User: The target is a ClpS core domain-containing adaptor protein from Chamaesiphon: MSVETIEQRSTSRKLAPNYRVLLHNDDFNSMEHVVQVLMTNIPHMSETKAISVMMEAHQNEMALVIVCNQEHAEHYCDVLKSHGLTSTIEPAE

The starting binder is a nanobody: DVQLQASGGGSVQAGGSLRLSCVASQNLSRFSGVGWYRQVPGSQRERVALIYLGEASYAGSVEGRFTISRDNAKNSIYLQMNNLKPEDSAVYYCRAESSTAYWGQGTQVTVSS

Predicted starting complex, target first:
């Protein structure tokens, strides 16, 4: 591995993209359940924002929940799934 | 313990309008969420419109054509359906929820081309 390769790897880690955590439409869970799971498990998630996320997923098939690093995004996605919701992550860029 | 009675379905030609009504046996204001769902044979129910804590949302396939409303004084939920398409043909169900969900009986909507 050359010095340039090491610099490129280091630069890539510094520039590693954040991830989007997405909520997908869910016609089965109650509206209250979706809102409460978001408020309880996602940092800085107000009731108004949680309602907006649920409704956007309904209208557009998916909605942005949060943007964060990959490790946190995987955690939030797993937590949402553990409560019966449908969630995926994708790179933010 | 809560009964919902849906009505207003019928046959209409494409481009037409229908207004569905759903009357609750108890004070509608106790429910944080209400909605209209539809189902064609062999498919799962689809939520076409909802109101949750005063905010409305619509499935993309009906946005701009359908309007959900609620009238707590009449214990009623409505779905105004305009510019109907054959794809809108289905049995329509109203739903009201708090910690528990209650469903109305279906009302058939048939849209012919």
């Amino acid at each position: 591995m050359s010095v340039e390769t090491i610099e490129q790897r280091s630069t890539s880690r510094k520039l590693a993209p954040n991830y989007r955590v997405l909520l997908h439409n869910d016609d089965f869970n109650s509206m209250e359940h979706v809102v409460q799971v978001l408020m309880t498990n996602i940092p800085h998630m107000s009731e108004t924002k949680a309602i907006s996320v649920m409704m956007e997923a309904h209208q557009n098939e998916m909605a942005l929940v949060i943007v964060c690093n990959q490790e946190h995004a995987e955690h939030y996605c797993d937590v949402l799934k553990s409560h019966g919701l449908t969630s995926t992550i994708e790179p933010a860029e | 313990d809560v009964q919902l009675q849906a009505s207003g379905g019928g046959s209409v030609q494409a481009g037409g309008s229908l207004r569905l009504s759903c009357v609750a046996s108890q004070n509608l204001s106790r429910f944080s969420g209400v909605g209209w769902y539809r189902q064609v044979p062999g498919s799962q129910r689809e939520r076409v419109a909802l109101i949750y804590l005063g905010e409305a949302s619509y499935a993309g396939s009906v946005e701009g054509r359908f309007t959900i409303s609620r009238d707590n004084a009449k214990n009623s939920i409505y779905l105004q359906m305009n510019n109907l398409k054959p794809e809108d043909s289905a049995v329509y169900y109203c739903r009201a929820e708090s910690s528990t969900a209650y469903w109305g009986q279906g009302t058939q909507v048939t849209v012919s081309s």

How does it sit?

Advisor: All structures and effects here are computed, with each outcome judged from a predicted interface and nothing measured in a lab. Numbering is sequential along each chain, not an antibody scheme.

The nanobody covers a helical, methionine-rich patch and a neighbouring loop. In CDR2, Leu50 and Tyr52 lie against target Met31 and the side chains around it, while Ser57 hydrogen-bonds to target His58 and the backbone of target Met55. CDR3's Glu97 bonds to the backbone of target Met31 and Glu32. From the framework, Gln44 meets target Phe28, Arg47 forms a salt bridge with target Asp27, and Glu63 bonds to target Gln59.

User: Is Glu97Tyr a predicted improvement or regression in binding?

Advisor: A large predicted regression, with no reliable bound arrangement. Glu97 rests against target Ser30 and Met31 and bonds to the backbone where a helix begins. Exposed amides at helix starts suit a carboxylate, which a bulky phenol probably cannot replace.

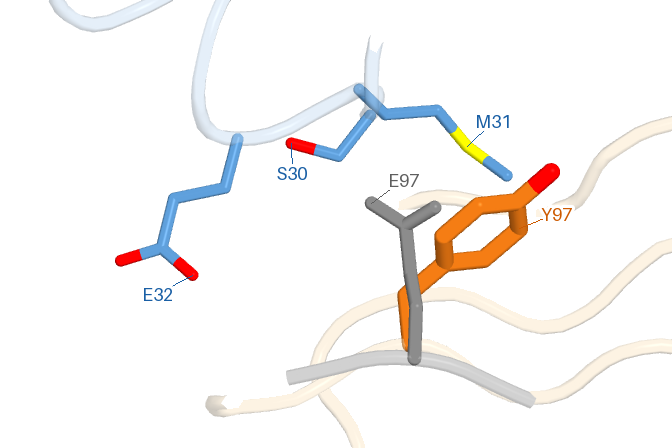
Glu97Tyr by target Ser30, Met31 and Glu32, with the old side chain gray, the new one orange and target residues blue. Each close-up shows one of several predicted models, with close polar atoms joined by dashes; the text counts only contacts that most of the models share.

User: Would Leu50Arg be a gain or a loss in the predictions?

Advisor: A heavy loss, and the model cannot place the nanobody with confidence. Leu50 nestles among target Met31, Met55 and His58. Arginine likely buries a charge in this largely nonpolar spot.

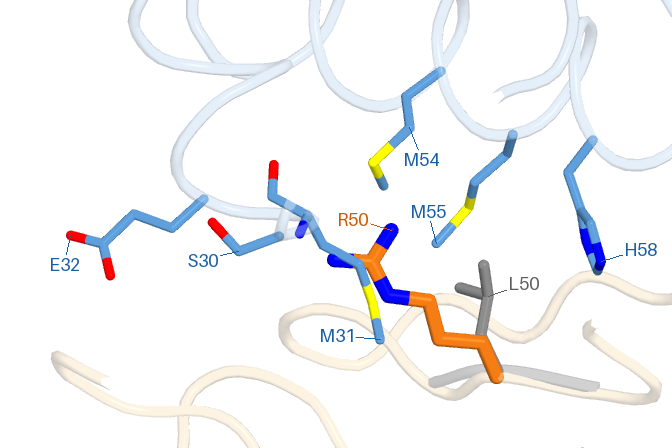
Leu50Arg near target Met31, Met55 and His58.

User: Does Tyr52His + Tyr58Asn give better predicted affinity?

Advisor: No, far poorer predicted affinity, with no dependable pose. Tyr52 spans target Met31, Glu32, Val35, Ile51 and Met54, whereas Tyr58 only grazes target His58 and Gln59. The smaller, more polar ring at 52 is the likelier cause, though the pair is not separated.

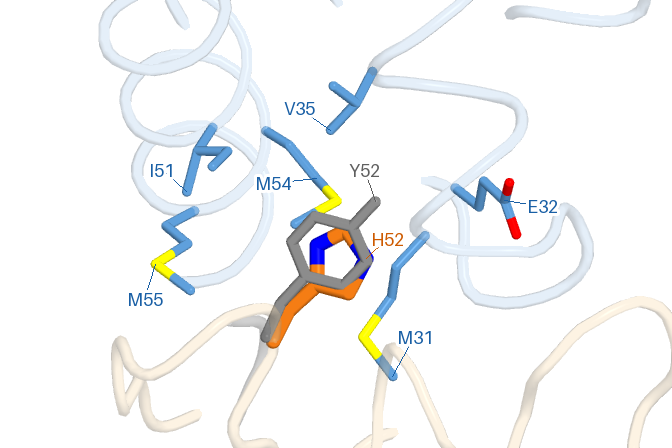
Tyr52His amid target Met31, Val35, Ile51 and Met54.

User: Does Tyr52Trp + Glu97Val sacrifice modelled binding strength?

Advisor: Yes, modelled strength falls sharply and the docking becomes uncertain. Tryptophan may be too large for Tyr52's niche, and valine's side chain cannot make Glu97's hydrogen bonds. Either could be responsible.

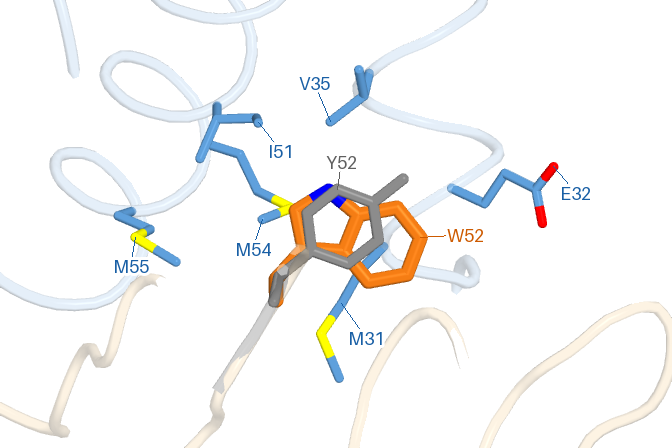
Tyr52Trp beside target Met31, Ile51 and Met54.

User: Is Glu55Arg + Ser57Asn predicted to be affinity-enhancing, affinity-reducing or neutral?

Advisor: Strongly affinity-enhancing in the prediction, so this becomes the running best. In CDR2, Glu55 touches only target Met55, but Arg55 also lies along target Ile51 and hydrogen-bonds to target Ser52. Asn57 keeps serine's contacts and adds a bond to target Gln59. Binder Gly60 gains a backbone-to-backbone bond with that glutamine, while Glu97 loses its bond to target Glu32. Arginine's long stem and polar tip seem suited to this mixed surface, but the two substitutions share the credit.

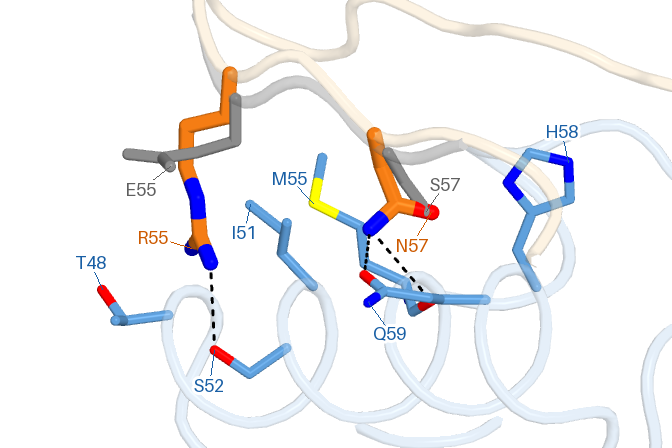
Glu55Arg + Ser57Asn along target Ile51, Ser52, Met55, His58 and Gln59.

User: Is Ser32Lys + Ala59Asn expected to improve on that or regress?

Advisor: A predicted improvement, and both substitutions carry forward. In CDR1, Ser32 hardly reaches target Glu32, whereas lysine forms a salt bridge with it. In CDR2, Asn59 skims target His58 and Gln59 as alanine does, plus target Glu61. The charge pair is the more evident explanation, though it is not isolated.

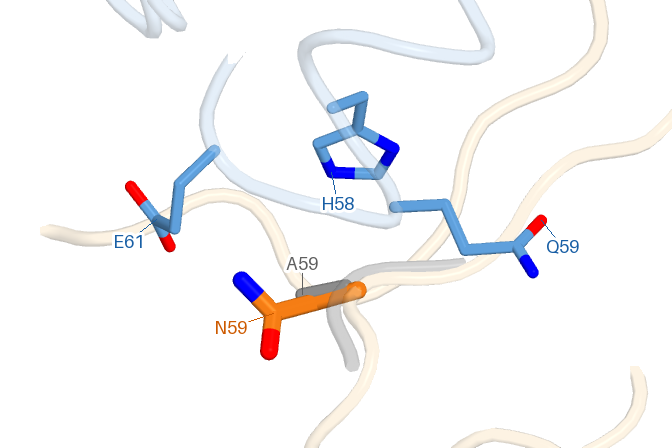
Ala59Asn near target His58, Gln59 and Glu61.

User: Would Tyr52Ser be a computed gain or loss?

Advisor: A large computed loss, leaving no convincing complex. Serine is too short to cover target Met31, Val35, Ile51 and Met54. As a lone substitution, it points directly to the tyrosine as an anchor.

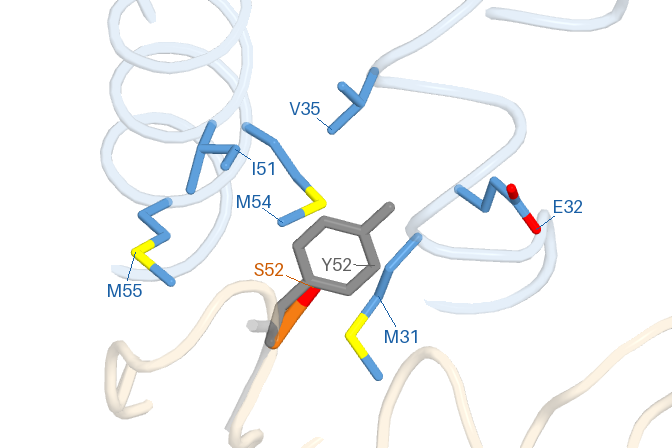
Tyr52Ser facing target Met31, Val35, Ile51 and Met54.

User: Does Asn57Glu offer better predicted affinity than the running best?

Advisor: No, much poorer predicted affinity, and the pose is unresolved. Asn57 bonds to target His58 and the backbone of target Met55. Glutamate is longer and cannot donate a hydrogen bond to a backbone carbonyl, which may explain the drop.

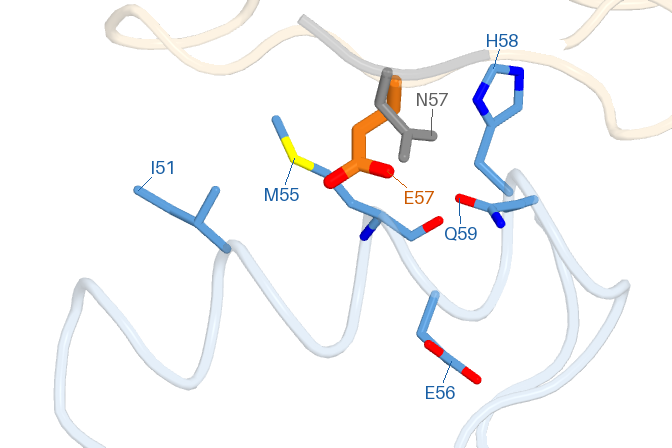
Asn57Glu near target Met55, Glu56 and His58.

User: Does Lys32Tyr + Leu53Phe give up predicted binding strength?

Advisor: Yes, a great deal of predicted strength, and no trustworthy pose remains. Tyrosine removes the salt bridge to target Glu32, and phenylalanine adds bulk where CDR2's Leu53 just brushes target Glu47 and Ile51. Earlier designs dock without that bridge, so its loss is probably not the whole story.

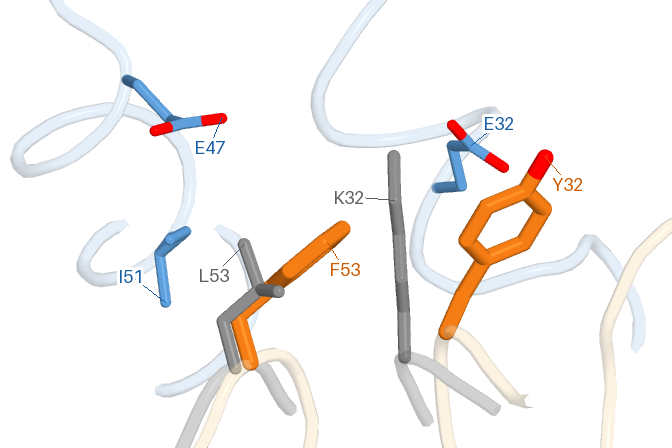
Lys32Tyr + Leu53Phe with target Glu32, Glu47 and Ile51.

User: How is Tyr52Gly + Asn57Leu classed by the predictions: enhancing, reducing or neutral?

Advisor: Strongly reducing for predicted affinity, with no settled placement. Glycine strips the ring from beside target Met31, and leucine's side chain cannot make Asn57's hydrogen bonds. Both could contribute.

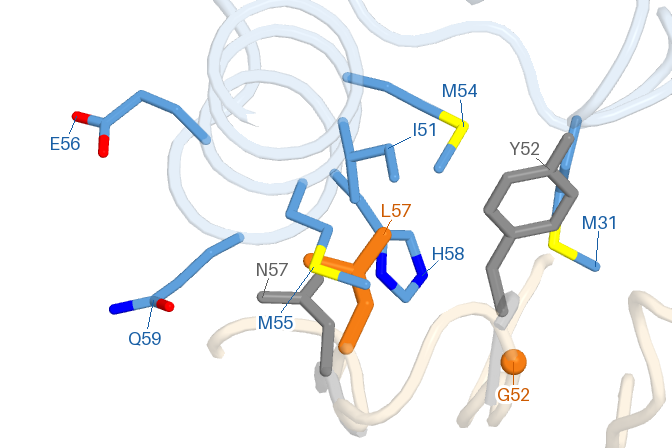
Tyr52Gly + Asn57Leu by target Met31, Met54, Met55 and His58.

User: Is Tyr52Ile + Tyr58Ser a modelled improvement or regression?

Advisor: A severe modelled regression, and the bound geometry is unclear. Isoleucine is hydrophobic, but its short, branched shape probably cannot reproduce the ring's broad contact. Tyr58 contributes little direct contact, although its replacement cannot be excluded as a cause.

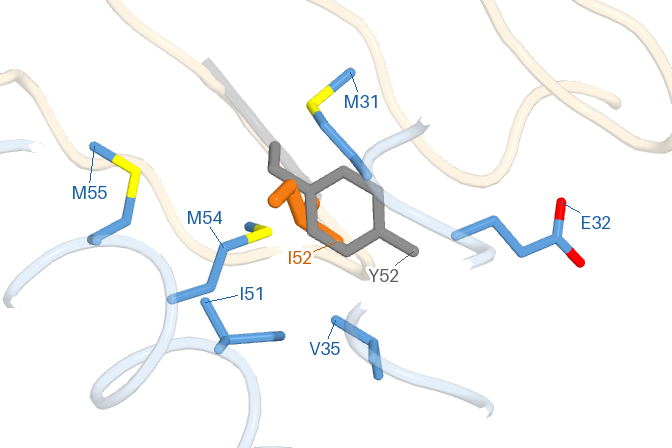
Tyr52Ile among target Met31, Val35, Ile51 and Met54.

User: Would Tyr58Gln + Glu97Tyr be a predicted gain or loss?

Advisor: A large predicted loss, without a credible docking. Tyrosine displaces the carboxylate bonded to the backbone of target Met31. Glu97Tyr alone has the same effect on the starting design, so this says little about Gln58.

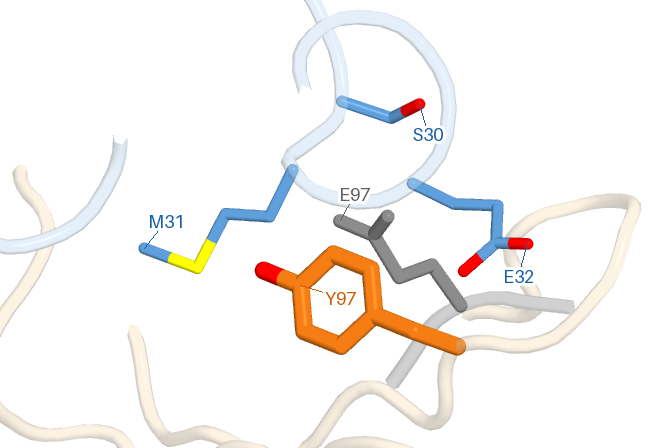
Glu97Tyr next to target Ser30, Met31 and Glu32.

User: Does Asn57Lys raise computed affinity?

Advisor: No, computed affinity is far poorer, and the model finds no firm pose. Lysine can donate hydrogen bonds, but likely overshoots asparagine's partners, target Met55 and His58. With both charges faring badly here, length may matter more than the sign of the charge.

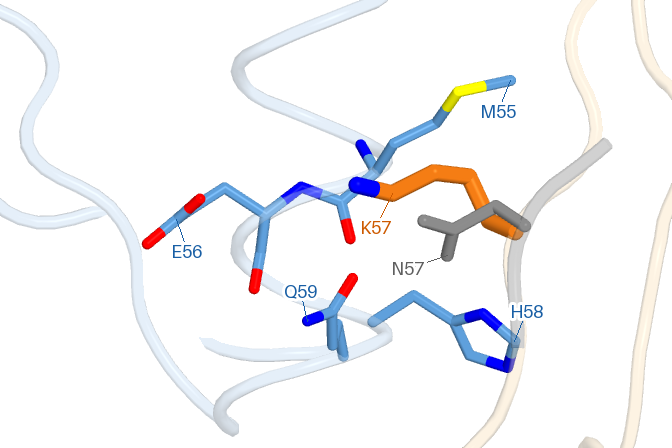
Asn57Lys near target Met55, His58 and Gln59.

User: Does Tyr52Lys + Asn57Ser cost modelled strength?

Advisor: Yes, modelled strength drops steeply and the placement is doubtful. Serine at 57 bonds to target Met55 and His58 in the starting design, so suspicion falls mainly on lysine, which swaps the ring for a charge in a mostly hydrophobic niche.

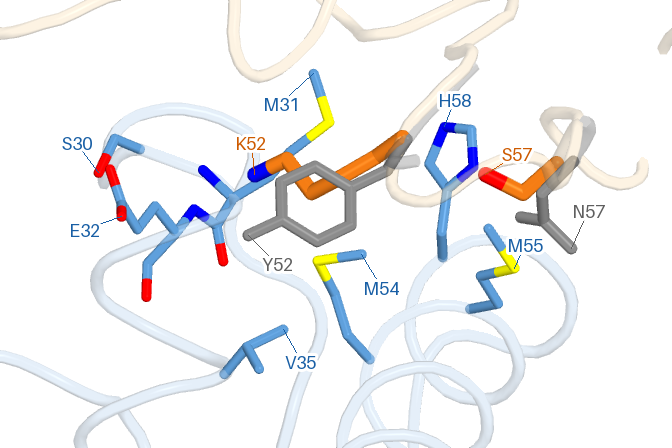
Tyr52Lys + Asn57Ser by target Met31, Val35, Met55 and His58.

User: Categorise the predicted effect of Leu53Gly + Glu97Gln: enhancing, reducing or neutral.

Advisor: Greatly reducing for predicted affinity, with no reliable complex. Glutamine keeps Glu97's size but lacks the charge that may hold it at the helix start by target Met31. Glycine removes little contact but could loosen CDR2, so the cause stays open.

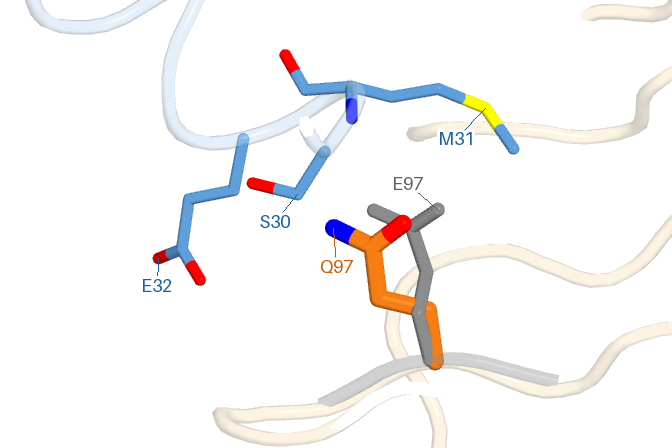
Glu97Gln beside target Ser30, Met31 and Glu32.

User: Is Arg55Met + Asn57Gln an expected improvement or regression?

Advisor: A major predicted regression, and the pose is again uncertain. Methionine cannot replace Arg55's bonds to target Ser52 and, in the running best, the backbone of target Thr48. Glutamine's extra carbon may also misplace the amide at 57. Their effects cannot be told apart.

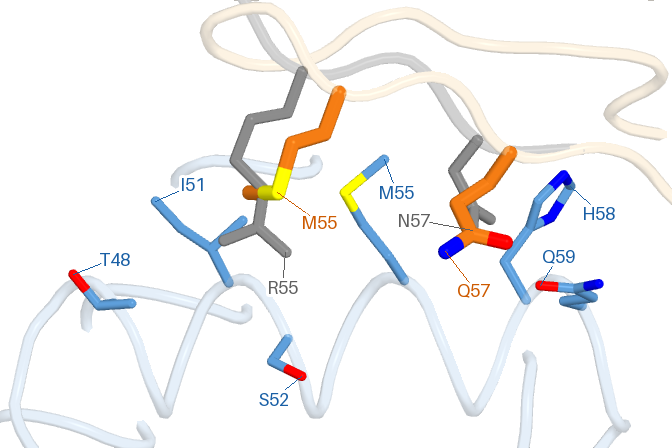
Arg55Met + Asn57Gln along target Thr48, Ser52, Met55 and His58.

User: Would Tyr58Thr be a modelled gain or loss?

Advisor: A modelled gain, making it the running best. Threonine, like tyrosine, has only marginal contact with target His58 and Gln59, so its own contacts do not explain the result. Neighbouring binder Asn59 now rests against target His58, suggesting that this stretch settles closer.

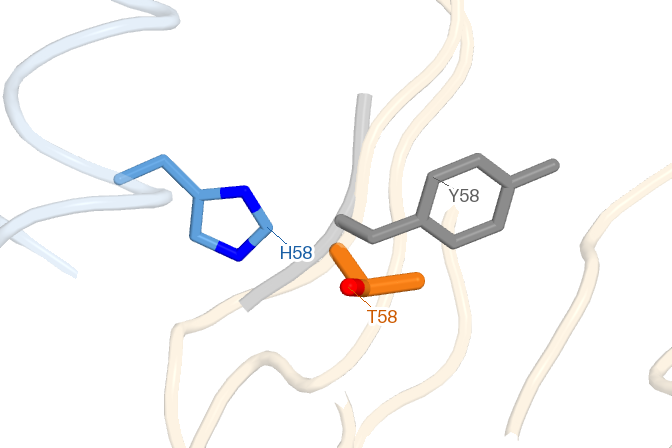
Tyr58Thr near target His58.

User: Does Asn57Met give better predicted affinity?

Advisor: No, poorer predicted affinity, though the nanobody still docks. Methionine lies against target Met55, His58 and Gln59 but loses asparagine's hydrogen bonds. Binder Asn59 gains a backbone bond to target His58, while binder Arg47 loses one. Added nonpolar contact apparently makes up only part of the loss.

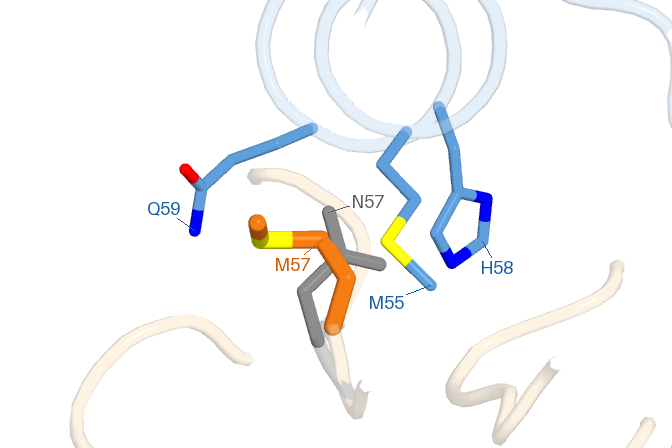
Asn57Met against target Met55, His58 and Gln59.

User: Does Val34Met + Tyr52Ala sacrifice predicted strength?

Advisor: Yes, predicted strength falls a long way, with no well-defined pose. CDR1's Val34 sits at the fringe of target Met31, and a longer methionine there evidently does not rescue the design. Losing the ring at 52 is the likely cause, as with serine.

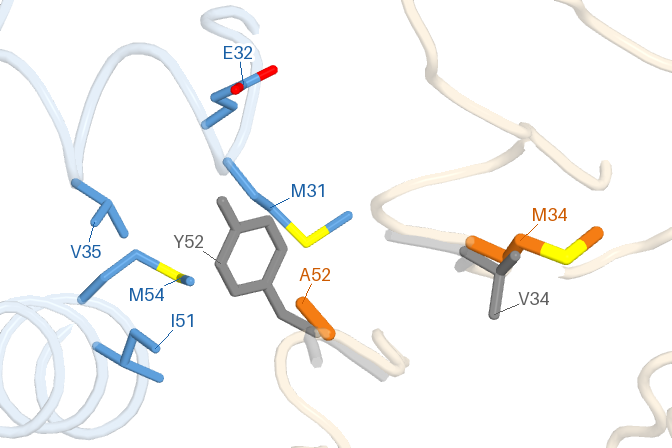
Val34Met + Tyr52Ala around target Met31, Val35, Ile51 and Met54.

User: Which design comes out best overall?

Advisor: The one carrying Ser32Lys + Glu55Arg + Ser57Asn + Tyr58Thr + Ala59Asn. It has a confidently modelled interface and is predicted to bind far better than the start.

Its sequence is: DVQLQASGGGSVQAGGSLRLSCVASQNLSRFKGVGWYRQVPGSQRERVALIYLGRANTNGSVEGRFTISRDNAKNSIYLQMNNLKPEDSAVYYCRAESSTAYWGQGTQVTVSS

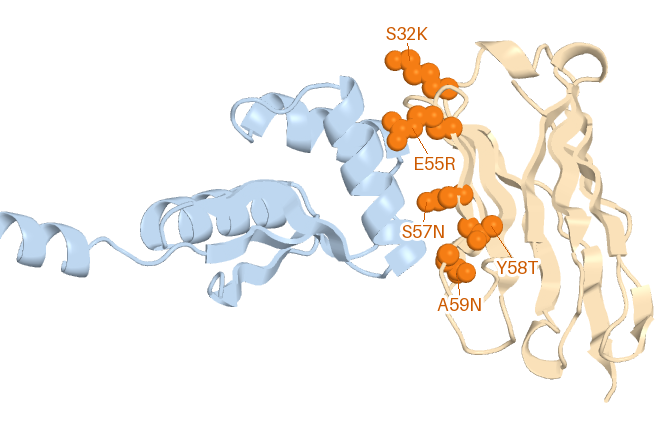
The final complex, with the target pale blue, the binder pale orange and the substituted side chains as orange spheres.

User: What does this target want from a binder?

Advisor: The predictions favor a hydrophobic centre ringed by well-placed polar groups. Binder Leu50 and Tyr52 cover the patch formed by target Met31, Val35, Ile51, Met54 and Met55. Every variant replacing that tyrosine fares far worse, though only serine is tried alone. Glu97 supplies a carboxylate at the helix start, and position 57 suits a short hydrogen-bonding side chain, asparagine or serine, beside target Met55 and His58. Framework Gln44, Arg47 and Glu63 keep contact with the target, but no variant tests them.

The predicted gains come around this centre: Arg55 reaching target Thr48 and Ser52, Lys32 pairing with target Glu32, each arriving with a second substitution, and the smaller threonine at 58. The predictions disfavor a charge at 50, losing the tyrosine at 52, long or charged side chains at 57, and giving up the glutamate at 97.